# Shaping a minibinder for a Fis-family response regulator

A phenylalanine sits in a target loop just past a lysine and a proline, beside helices that offer leucines and charged side chains. This site belongs to a Fis-family DNA-binding response regulator from Cyclobacteriaceae, and the sequence here may be just one domain. All structures and binding outcomes below are computed, and none has been measured.

Target: MKNNVILVVDDELEIRALLTRFLARKGYEVISAGTLSEGRKLVDQKHPNLIFLDVNLPDGNGIKELKKWSSEFDWLQVIMMSAFDHQEARDEAFDSGAMYFLSKPFNLAKLEQVIQKKITKNN

Starting 92-residue binder: DKERVYRAFRELVEALYEVAREHFGDDEDNELYKRVRRFRRSLERGERSPEFFREQLREGMYLLIAIAESDPDAFDRLFDYFMDFFEALREQ

Computed backbone of the complex, before any changes:
């Protein structure tokens, strides 16, 4: 697999900066967006294989948007990110097509584990 | 609450200082090391406002990334400290 584009959609500059640095060190091309609408445009234009998608964004709910993206982009793998780690939120994310739910705050070890799973699945 | 945010801030500041001291320790004129020491002195201001902590969060992110450019292990050592501070402040 040669397509190494990852999209980070989160309205917080700090999260985008840290994830970008982490993922770039792993050899990925990282693009980022602060809103769902910007994220959608990047999905259309760049066809990322993997998205880190925050639940709460200025222009809507990431889980609702995930439902649309999952049905429309069958190659797209989505990791949901959320500060609200309740079983109902996890269930909704997975039912909507997320392949992983990353609770905030997340540590580096957890982030490494998530990426290992995605690389293995895509080989 | 504000005490939890302050503790996470202090832990980040001290971790950043430790990493910088190990990397730059005998070069007190190094500009990045001077900036880390200045960041550490911010603990003495006693400020606990959300605006103060947001300023410190931006400075902490800059310092983490700047140090990590010359010492990749620094990113690994500081990531969790930064994330803890960020999320503690976010929960305010």
């Amino acid at each position: 697999m040669k397509n190494n584009v990852i999209l980070v959609v989160d309205d917080e500059l700090e999260i985008r900066a840290l994830l970008t640095r982490f993922l770039a060190r792993k050899g990925y091309e990282v693009i980022s967006a602060g809103t769902l609408s910007e994220g959608r445009k990047l999905v259309d234009q760049k066809h990322p294989n993997l998205i880190f998608l925050d639940v709460n964004l200025p222009d809507g709910n990431g889980i609702k948007e995930l439902k649309k993206w999952s049905s429309e982009f069958d190659w797209l793998q989505v990791i949901m990110m959320s500060a609200f780690d309740h079983q109902e939120a996890r269930d909704e994310a997975f039912d909507s097509g997320a392949m992983y739910f990353l609770s905030k705050p997340f540590n580096l070890a957890k982030l490494e584990q998530v990426i290992q799973k995605k690389i293995t699945k895509n080989n | 609450d504000k005490e939890r945010v302050y503790r996470a801030f202090r832990e980040l500041v001290e971790a950043l200082y430790e990493v910088a001291r190990e990397h730059f320790g005998d070069d007190e004129d190094n500009e990045l090391y001077k900036r880390v020491r200045r960041f550490r002195r911010s603990l003495e201001r006693g400020e606990r406002s959300p605006e103060f902590f947001r300023e410190q969060l931006r400075e902490g992110m800059y310092l983490l990334i700047a140090i990590a450019e010359s010492d990749p292990d620094a990113f690994d050592r500081l990531f969790d400290y930064f994330m803890d501070f960020f999320e503690a402040l976010r929960e305010q």

The binder faces the target with its third and fourth helices. Every mutation is in the binder, and each mutant is built from and compared with the current lead, the best design so far.

## 1. M61V and M83F

Is this mutant predicted to improve on the starting design? No, it is a step backward. On helix 3, V61 keeps target E14 but loses L13. On helix 4, M83 lies against target I15, L18 and F106, whereas F83 shifts toward P105, F106 and N107. Binder R90 also loses its salt bridge to target E12. Either mutation could be responsible.

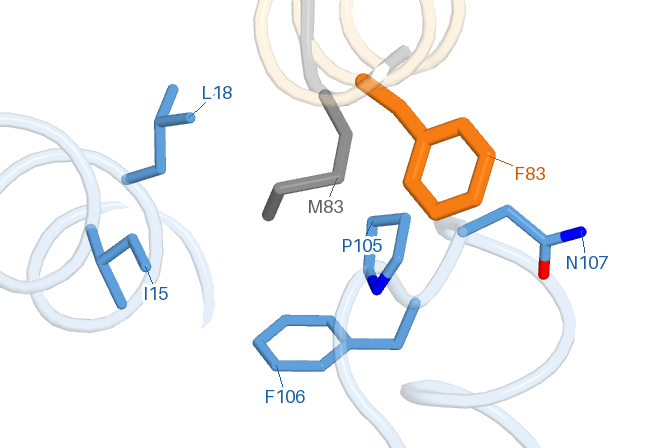
M83F near target I15, L18 and F106, with the old side chain gray, the new one orange and target residues blue. Here and below, any dashes link polar atoms that lie close in one sampled model; the text goes by what most predictions agree on, which may be fewer bonds.

## 2. E69D and M83F

Do these mutations weaken predicted binding? Yes, greatly. E69, on helix 3, originally just grazes target R21, but the mutant has no reliable pose from which to read new contacts. M83F is common to both setbacks, hinting that a rigid ring fits poorly where flexible methionine sits.

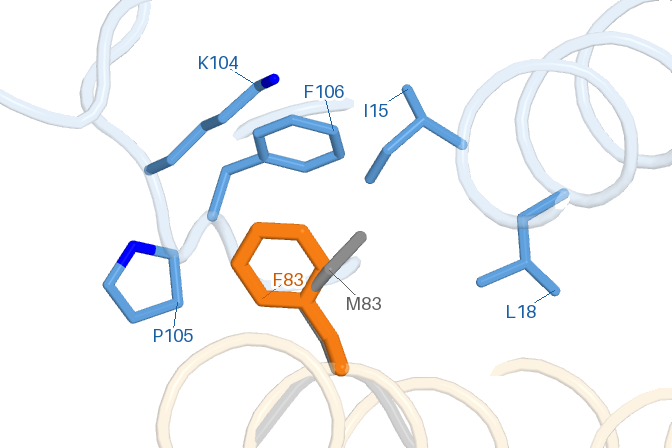
M83F laid onto the earlier design's pose, near target I15, L18 and F106.

## 3. Y62D and A66D

What happens to predicted binding with these aspartates? It stays put. Neither helix 3 position holds a steady target contact before or after, which may be why the added charge is tolerated.

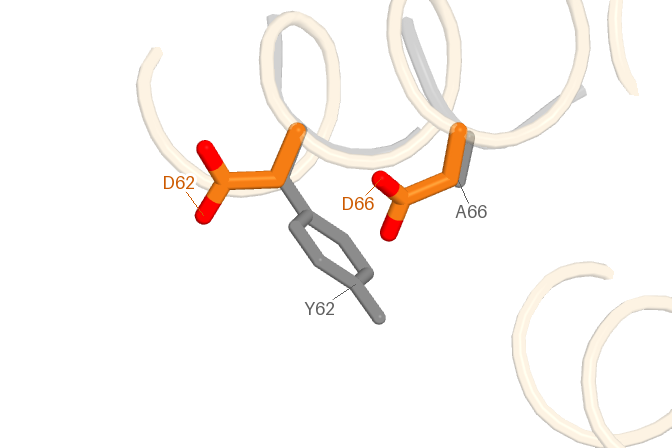
Y62D and A66D, with no target residue close enough to draw.

## 4. F79L and F82Y

Is this pair expected to beat the current lead? No, it falls far behind, with no dependable pose. On helix 4, F79 normally spans target L18, F106, N107, L108 and L111, while F82 meets E14 and L18. Leucine may underfill that largely greasy patch, or tyrosine's hydroxyl may be awkward to accommodate.

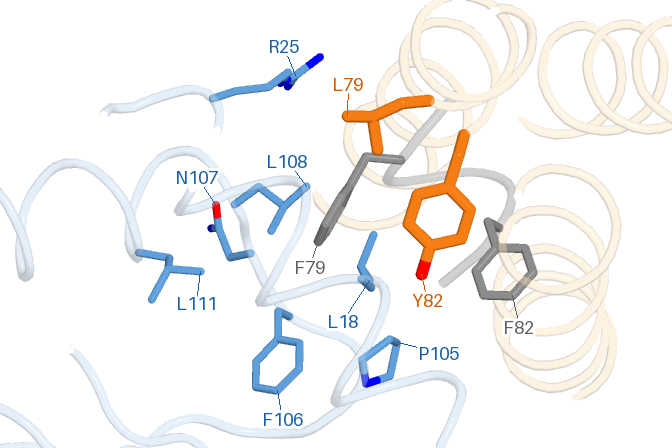
F79L and F82Y near target L18, F106, L108 and L111.

## 5. I65V and F86L

Does this pair weaken modelled binding? No, it strengthens it, and the mutant becomes the current lead. On helix 3, position 65 trades a glancing contact with target A17 for one with R21. On helix 4, L86 keeps target E14 and I15 but no longer touches E12. Leucine may suit this acidic edge better than a bulky ring, though neither mutation is isolated. Binder L64, F75 and F82 also give up some packing, so the contacts do not readily explain the gain.

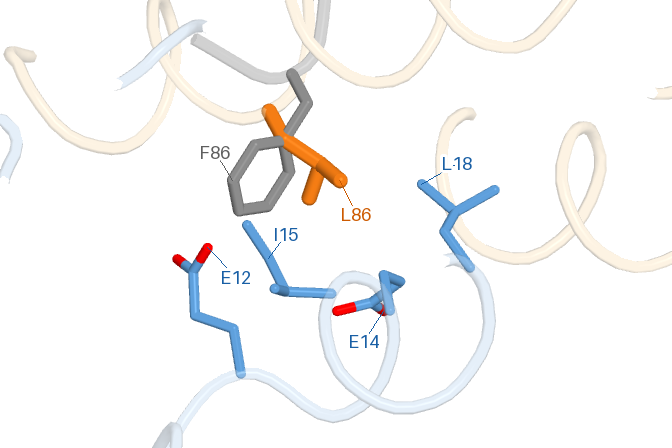
F86L near target E12, E14 and I15.

## 6. D76L and F79M

With these helix 4 mutations, what happens to predicted binding? It drops sharply, and no trustworthy pose emerges. D76 forms a salt bridge with target R25 and rests against L108; leucine cannot supply that charge. Both mutants lacking F79 fare badly, suggesting that its ring matters, although each carries another mutation.

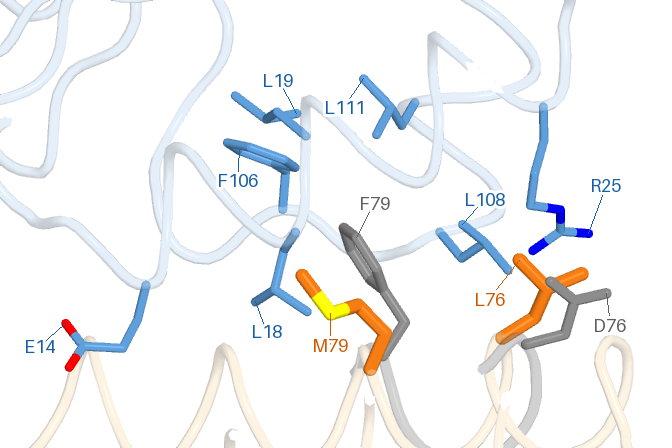
F79M and D76L laid onto the earlier design's pose, near target L18, R25, F106 and L108.

## 7. D1S and E69D

Is this mutant predicted to improve on the current lead? Yes, and it takes over, carrying I65V and F86L with it. Position 1, in the terminal loop, has no steady target contact either way. Where E69 only brushes target R21, D69 forms a salt bridge. The shorter side chain plausibly positions its carboxylate better, though D1S may contribute. The result also points toward M83F as the trouble in mutant 2.

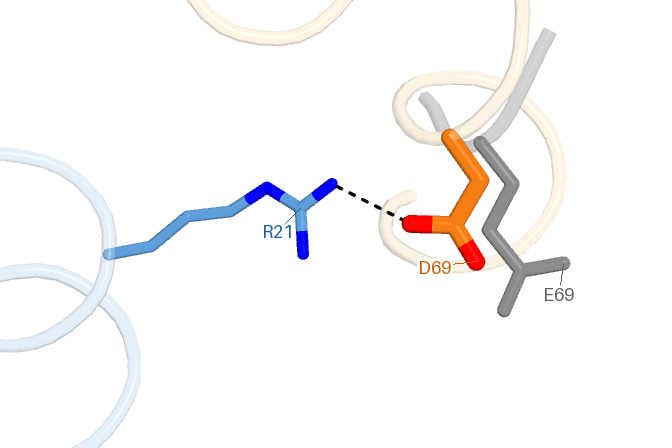
E69D beside target R21.

## 8. M61V and Y62D

Do these mutations weaken predicted binding? No, it looks unaffected, and the current lead stays. M61 now touches target E14 and L18, while V61 reaches only E14. Position 62 remains out of steady contact, and binder M83 loses target P105. A shorter nonpolar side chain seems tolerable at 61.

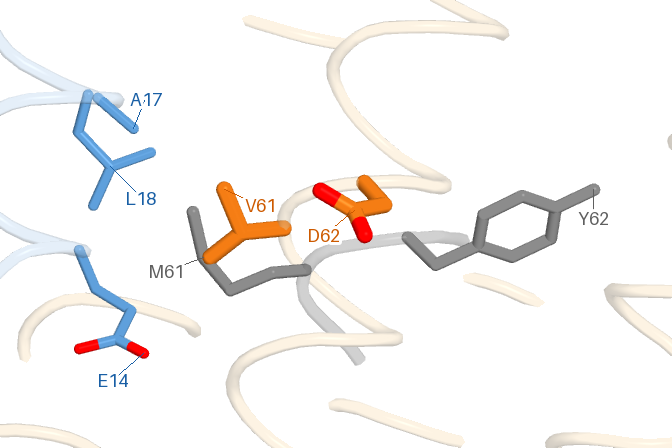
M61V and Y62D, with target E14, A17 and L18.

## 9. F82W and R90K

What becomes of modelled binding with this pair? It decreases greatly. W82 adds target E14 to the L18 contact of F82. Near the end of helix 4, R90 forms a salt bridge with target E12 and touches A83. K90 merely rests against E12, while still lying near the like charge of target K104. The lost bridge is a plausible cause, as is crowding by tryptophan.

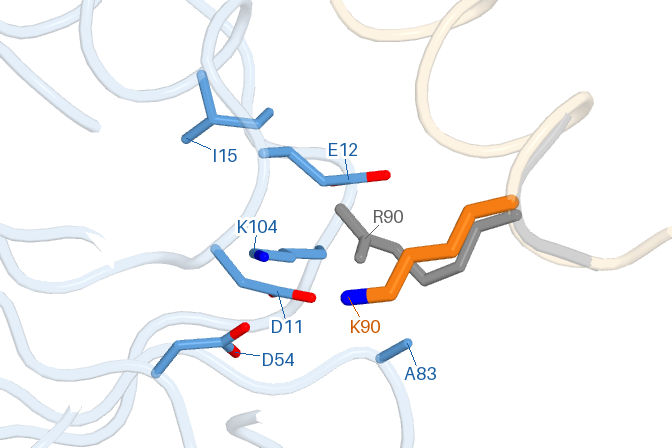
R90K near target E12, A83 and K104.

## 10. A66D and M83F

Is this mutant expected to improve on the current lead? No, it is a large step backward. Position 66 stays clear of steady contact. In the current lead, M83 touches target I15, P105 and F106; F83 loses I15, and binder F79 loses target F106. New salt bridges from binder R90 to target D10, D11 and D54 do not rescue it. Since A66D is tolerated in mutant 3, M83F is the likelier cause.

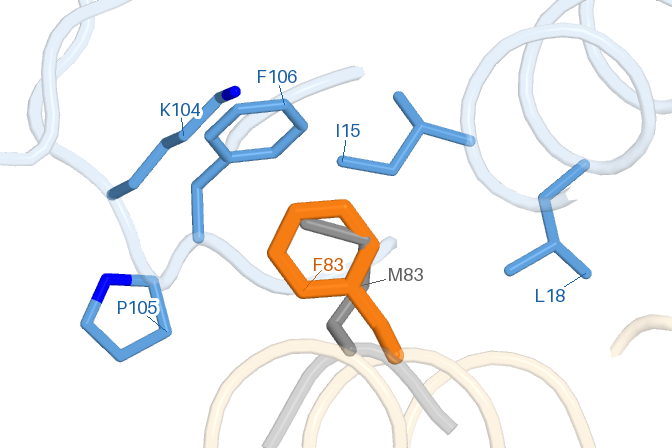
M83F near target I15, P105 and F106.

## 11. A68S and M83F

Does this combination weaken predicted binding? Yes, severely. Position 68, on helix 3, skims target R21 as either residue. F83 keeps methionine's partners and adds target L18, yet binder F79 again loses target F106, and binder D76 nears the like-charged target E112. The new ring may gain contacts at its neighbor's expense.

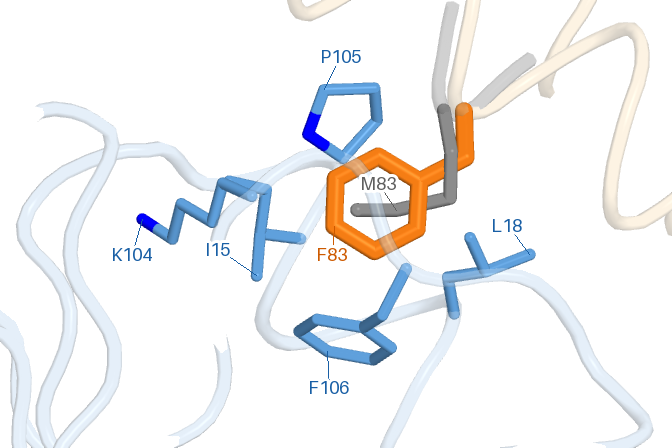
M83F among target I15, L18, P105 and F106.

## 12. F39A and A66D

If these are introduced, what happens to predicted binding? It falls steeply. Neither position touches the target steadily, and binder M61 loses target L18, which hardly explains so large a drop. F39 lies on helix 2, where removing its ring may loosen the fold supporting the binding helices.

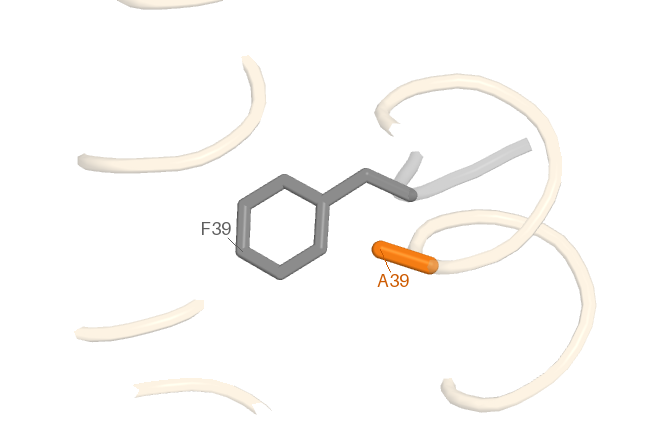
F39A, with no target residue close enough to draw.

## 13. Y62D and A66D

Is this pair predicted to improve on the current lead, which has changed since mutant 3? No, the two are roughly equal, and the pair is not kept. Both positions again lack steady target contacts. That strengthens the case against F39A in mutant 12.

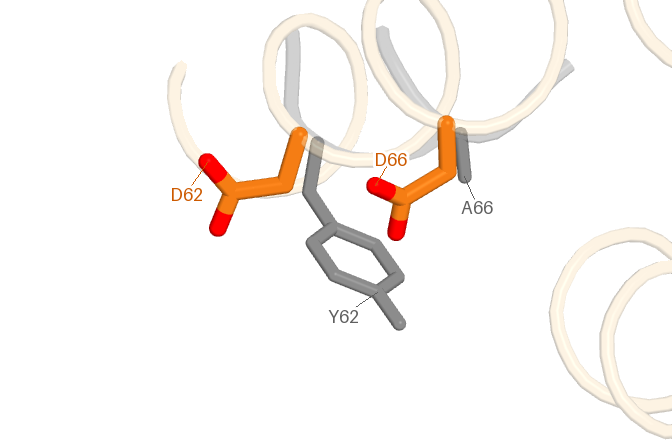
Y62D and A66D, with no target residue near enough to show.

## 14. R58L and A68S

Do these helix 3 mutations weaken modelled binding? Yes, they do. R58 has no steady target partner, L58 only grazes target L13 and E14, and S68 skims R21 as alanine does. Binder M61 moves from target L18 toward L13 and A17, while binder L86 loses target E14. The packing appears to shift unfavorably, but either mutation could be behind it.

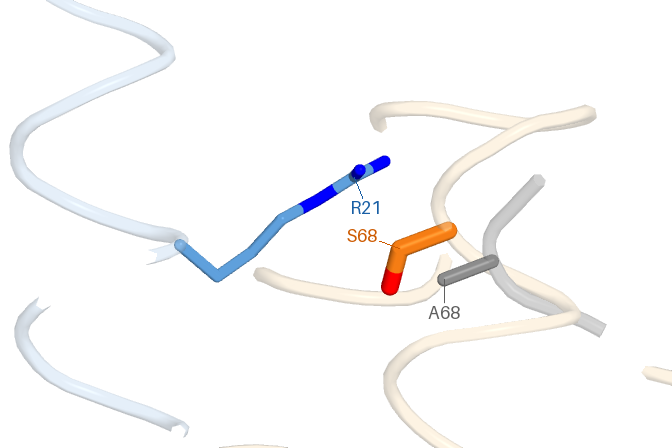
A68S beside target R21.

## 15. P72R and L86K

What happens to predicted binding with these positive side chains on helix 4? It decreases. P72 lightly touches target R25, so R72 brings like charges together. K86 keeps target E14 and I15 and adds a salt bridge to E12, while binder R58 gains one to E14. Repulsion, or the lost packing of binder M61 on target L18 and M83 on P105, may outweigh those bridges.

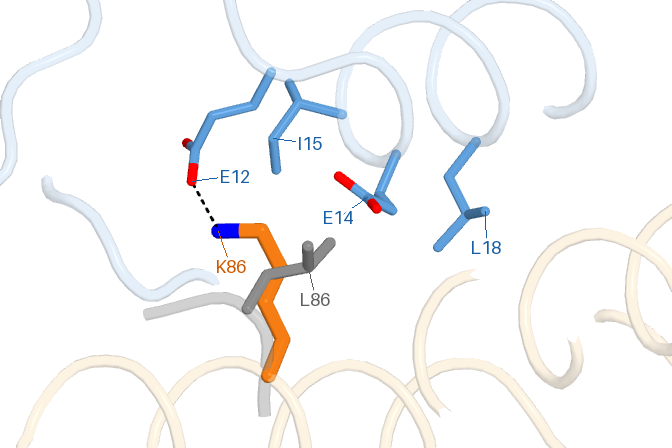
L86K near target E12, E14 and I15.

## 16. D80M and R90W

Is this mutant expected to surpass the current lead? No, it is far worse and has no credible pose. On helix 4, D80 rests against target N107 and hydrogen-bonds to the backbone of L108. Methionine is a poor substitute for that acceptor, and tryptophan cannot reproduce the salt bridge from R90 to target E12. Either loss could matter.

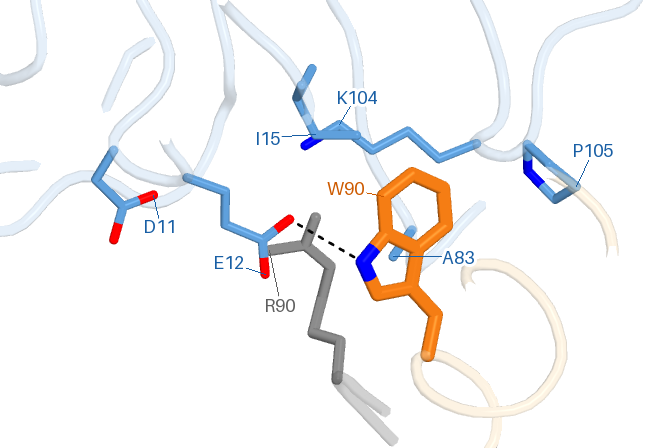
R90W near target E12, A83 and K104.

## 17. M61D and F75V

Does this pair weaken predicted binding? Yes, by a wide margin. D61 abandons target E14 and L18 for a salt bridge with R21, and binder D69 loses its own bridge to that arginine. On helix 4, F75 covers target L18, R21 and F22; V75 loses L18 and picks up R25. Despite a further bridge from binder D73 to target R25, uncovering the nonpolar L18 is probably costly.

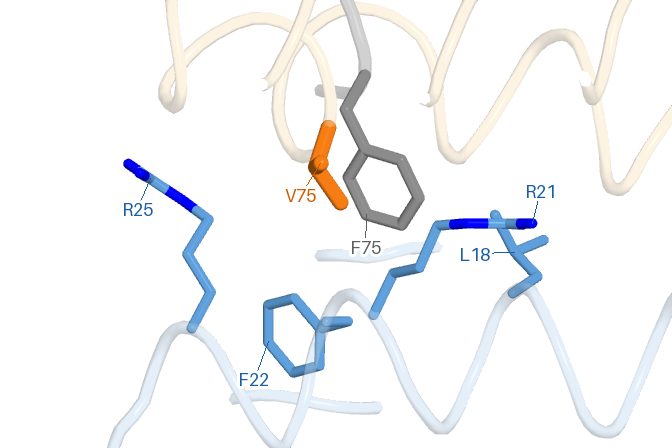
F75V near target L18, R21, F22 and R25.

## 18. M83F and Q92L

Where do these mutations take modelled binding? Far downward. Position 92, in the terminal loop, has no steady target contact either way. F83 adds target L18 to methionine's partners, but binder F79 once more loses target F106, suggesting competition between the binder's rings.

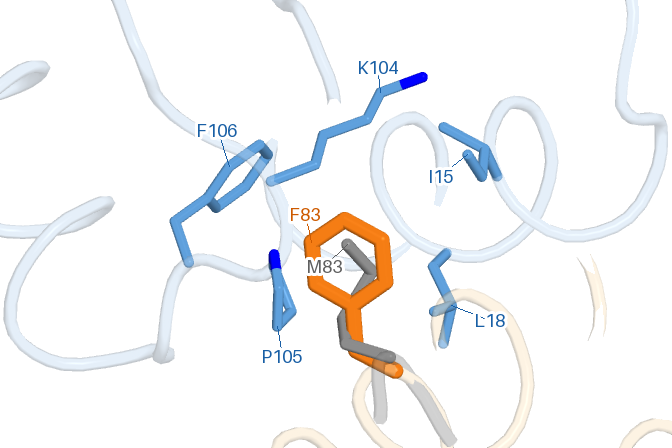
M83F beside target I15, L18, P105 and F106.

## 19. M61V and M83F

Is this pair from mutant 1 predicted to improve on the current lead? No, it is a major step backward. V61 loses target L18, F83 loses I15, and binder F79 loses F106. Because M61V is tolerated in mutant 8, M83F is again the likelier cause.

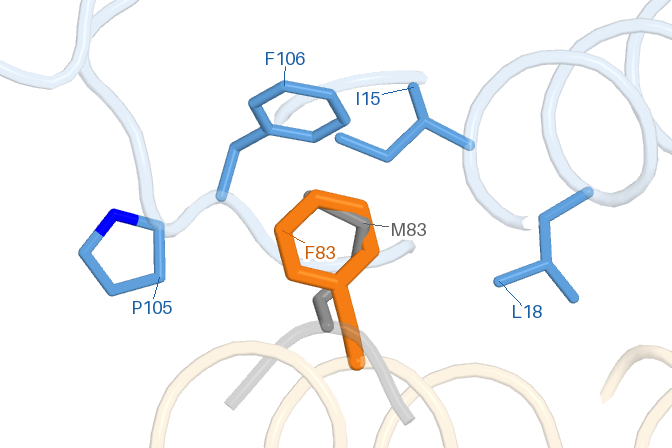
M83F with target I15, L18, P105 and F106.

## The final design

The best design is mutant 7, carrying D1S, I65V, E69D and F86L. It has a confidently modelled interface and is predicted to bind far better than the start.

Final binder: SKERVYRAFRELVEALYEVAREHFGDDEDNELYKRVRRFRRSLERGERSPEFFREQLREGMYLLVAIADSDPDAFDRLFDYFMDFLEALREQ

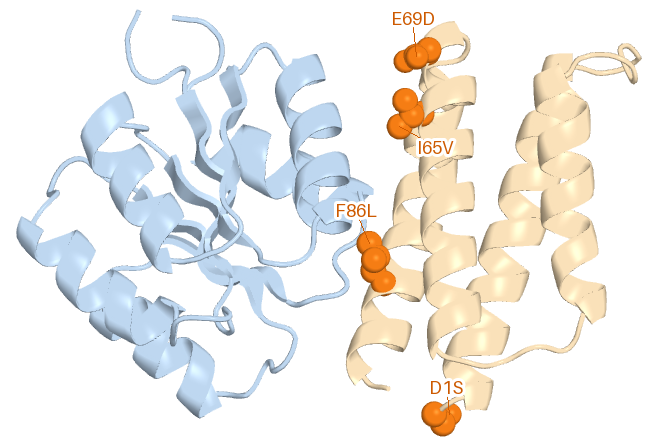
The final complex, with the target pale blue, the binder pale orange and side chains that differ from the start as orange spheres.

## What the target wants

The predictions favor a nonpolar center on binder helix 4: phenylalanines at 75, 79 and 82 around target L18, with F79 also reaching F106, L108 and L111. Beside them they favor flexible methionine at 83, against target I15, P105 and F106, and leucine at 86, against E14 and I15. On helix 3, binder L57 and M61 meet target E14, and valine is tolerated at 61.

Around that center, they favor charged partners: binder D69 for target R21, D76 for R25, D80 for the L108 backbone, and R90 for E12. Binder E87 rests against target K104 and P105.

Because the mutations come in pairs, individual roles remain inferences. The clearest thing to avoid is phenylalanine at 83, where every mutant carrying it is predicted to bind worse. The predictions also discourage replacing F79, uncovering target L18, placing positive charge near target R25, and removing binder F39. Binder positions 62 and 66 accept aspartate with no predicted gain.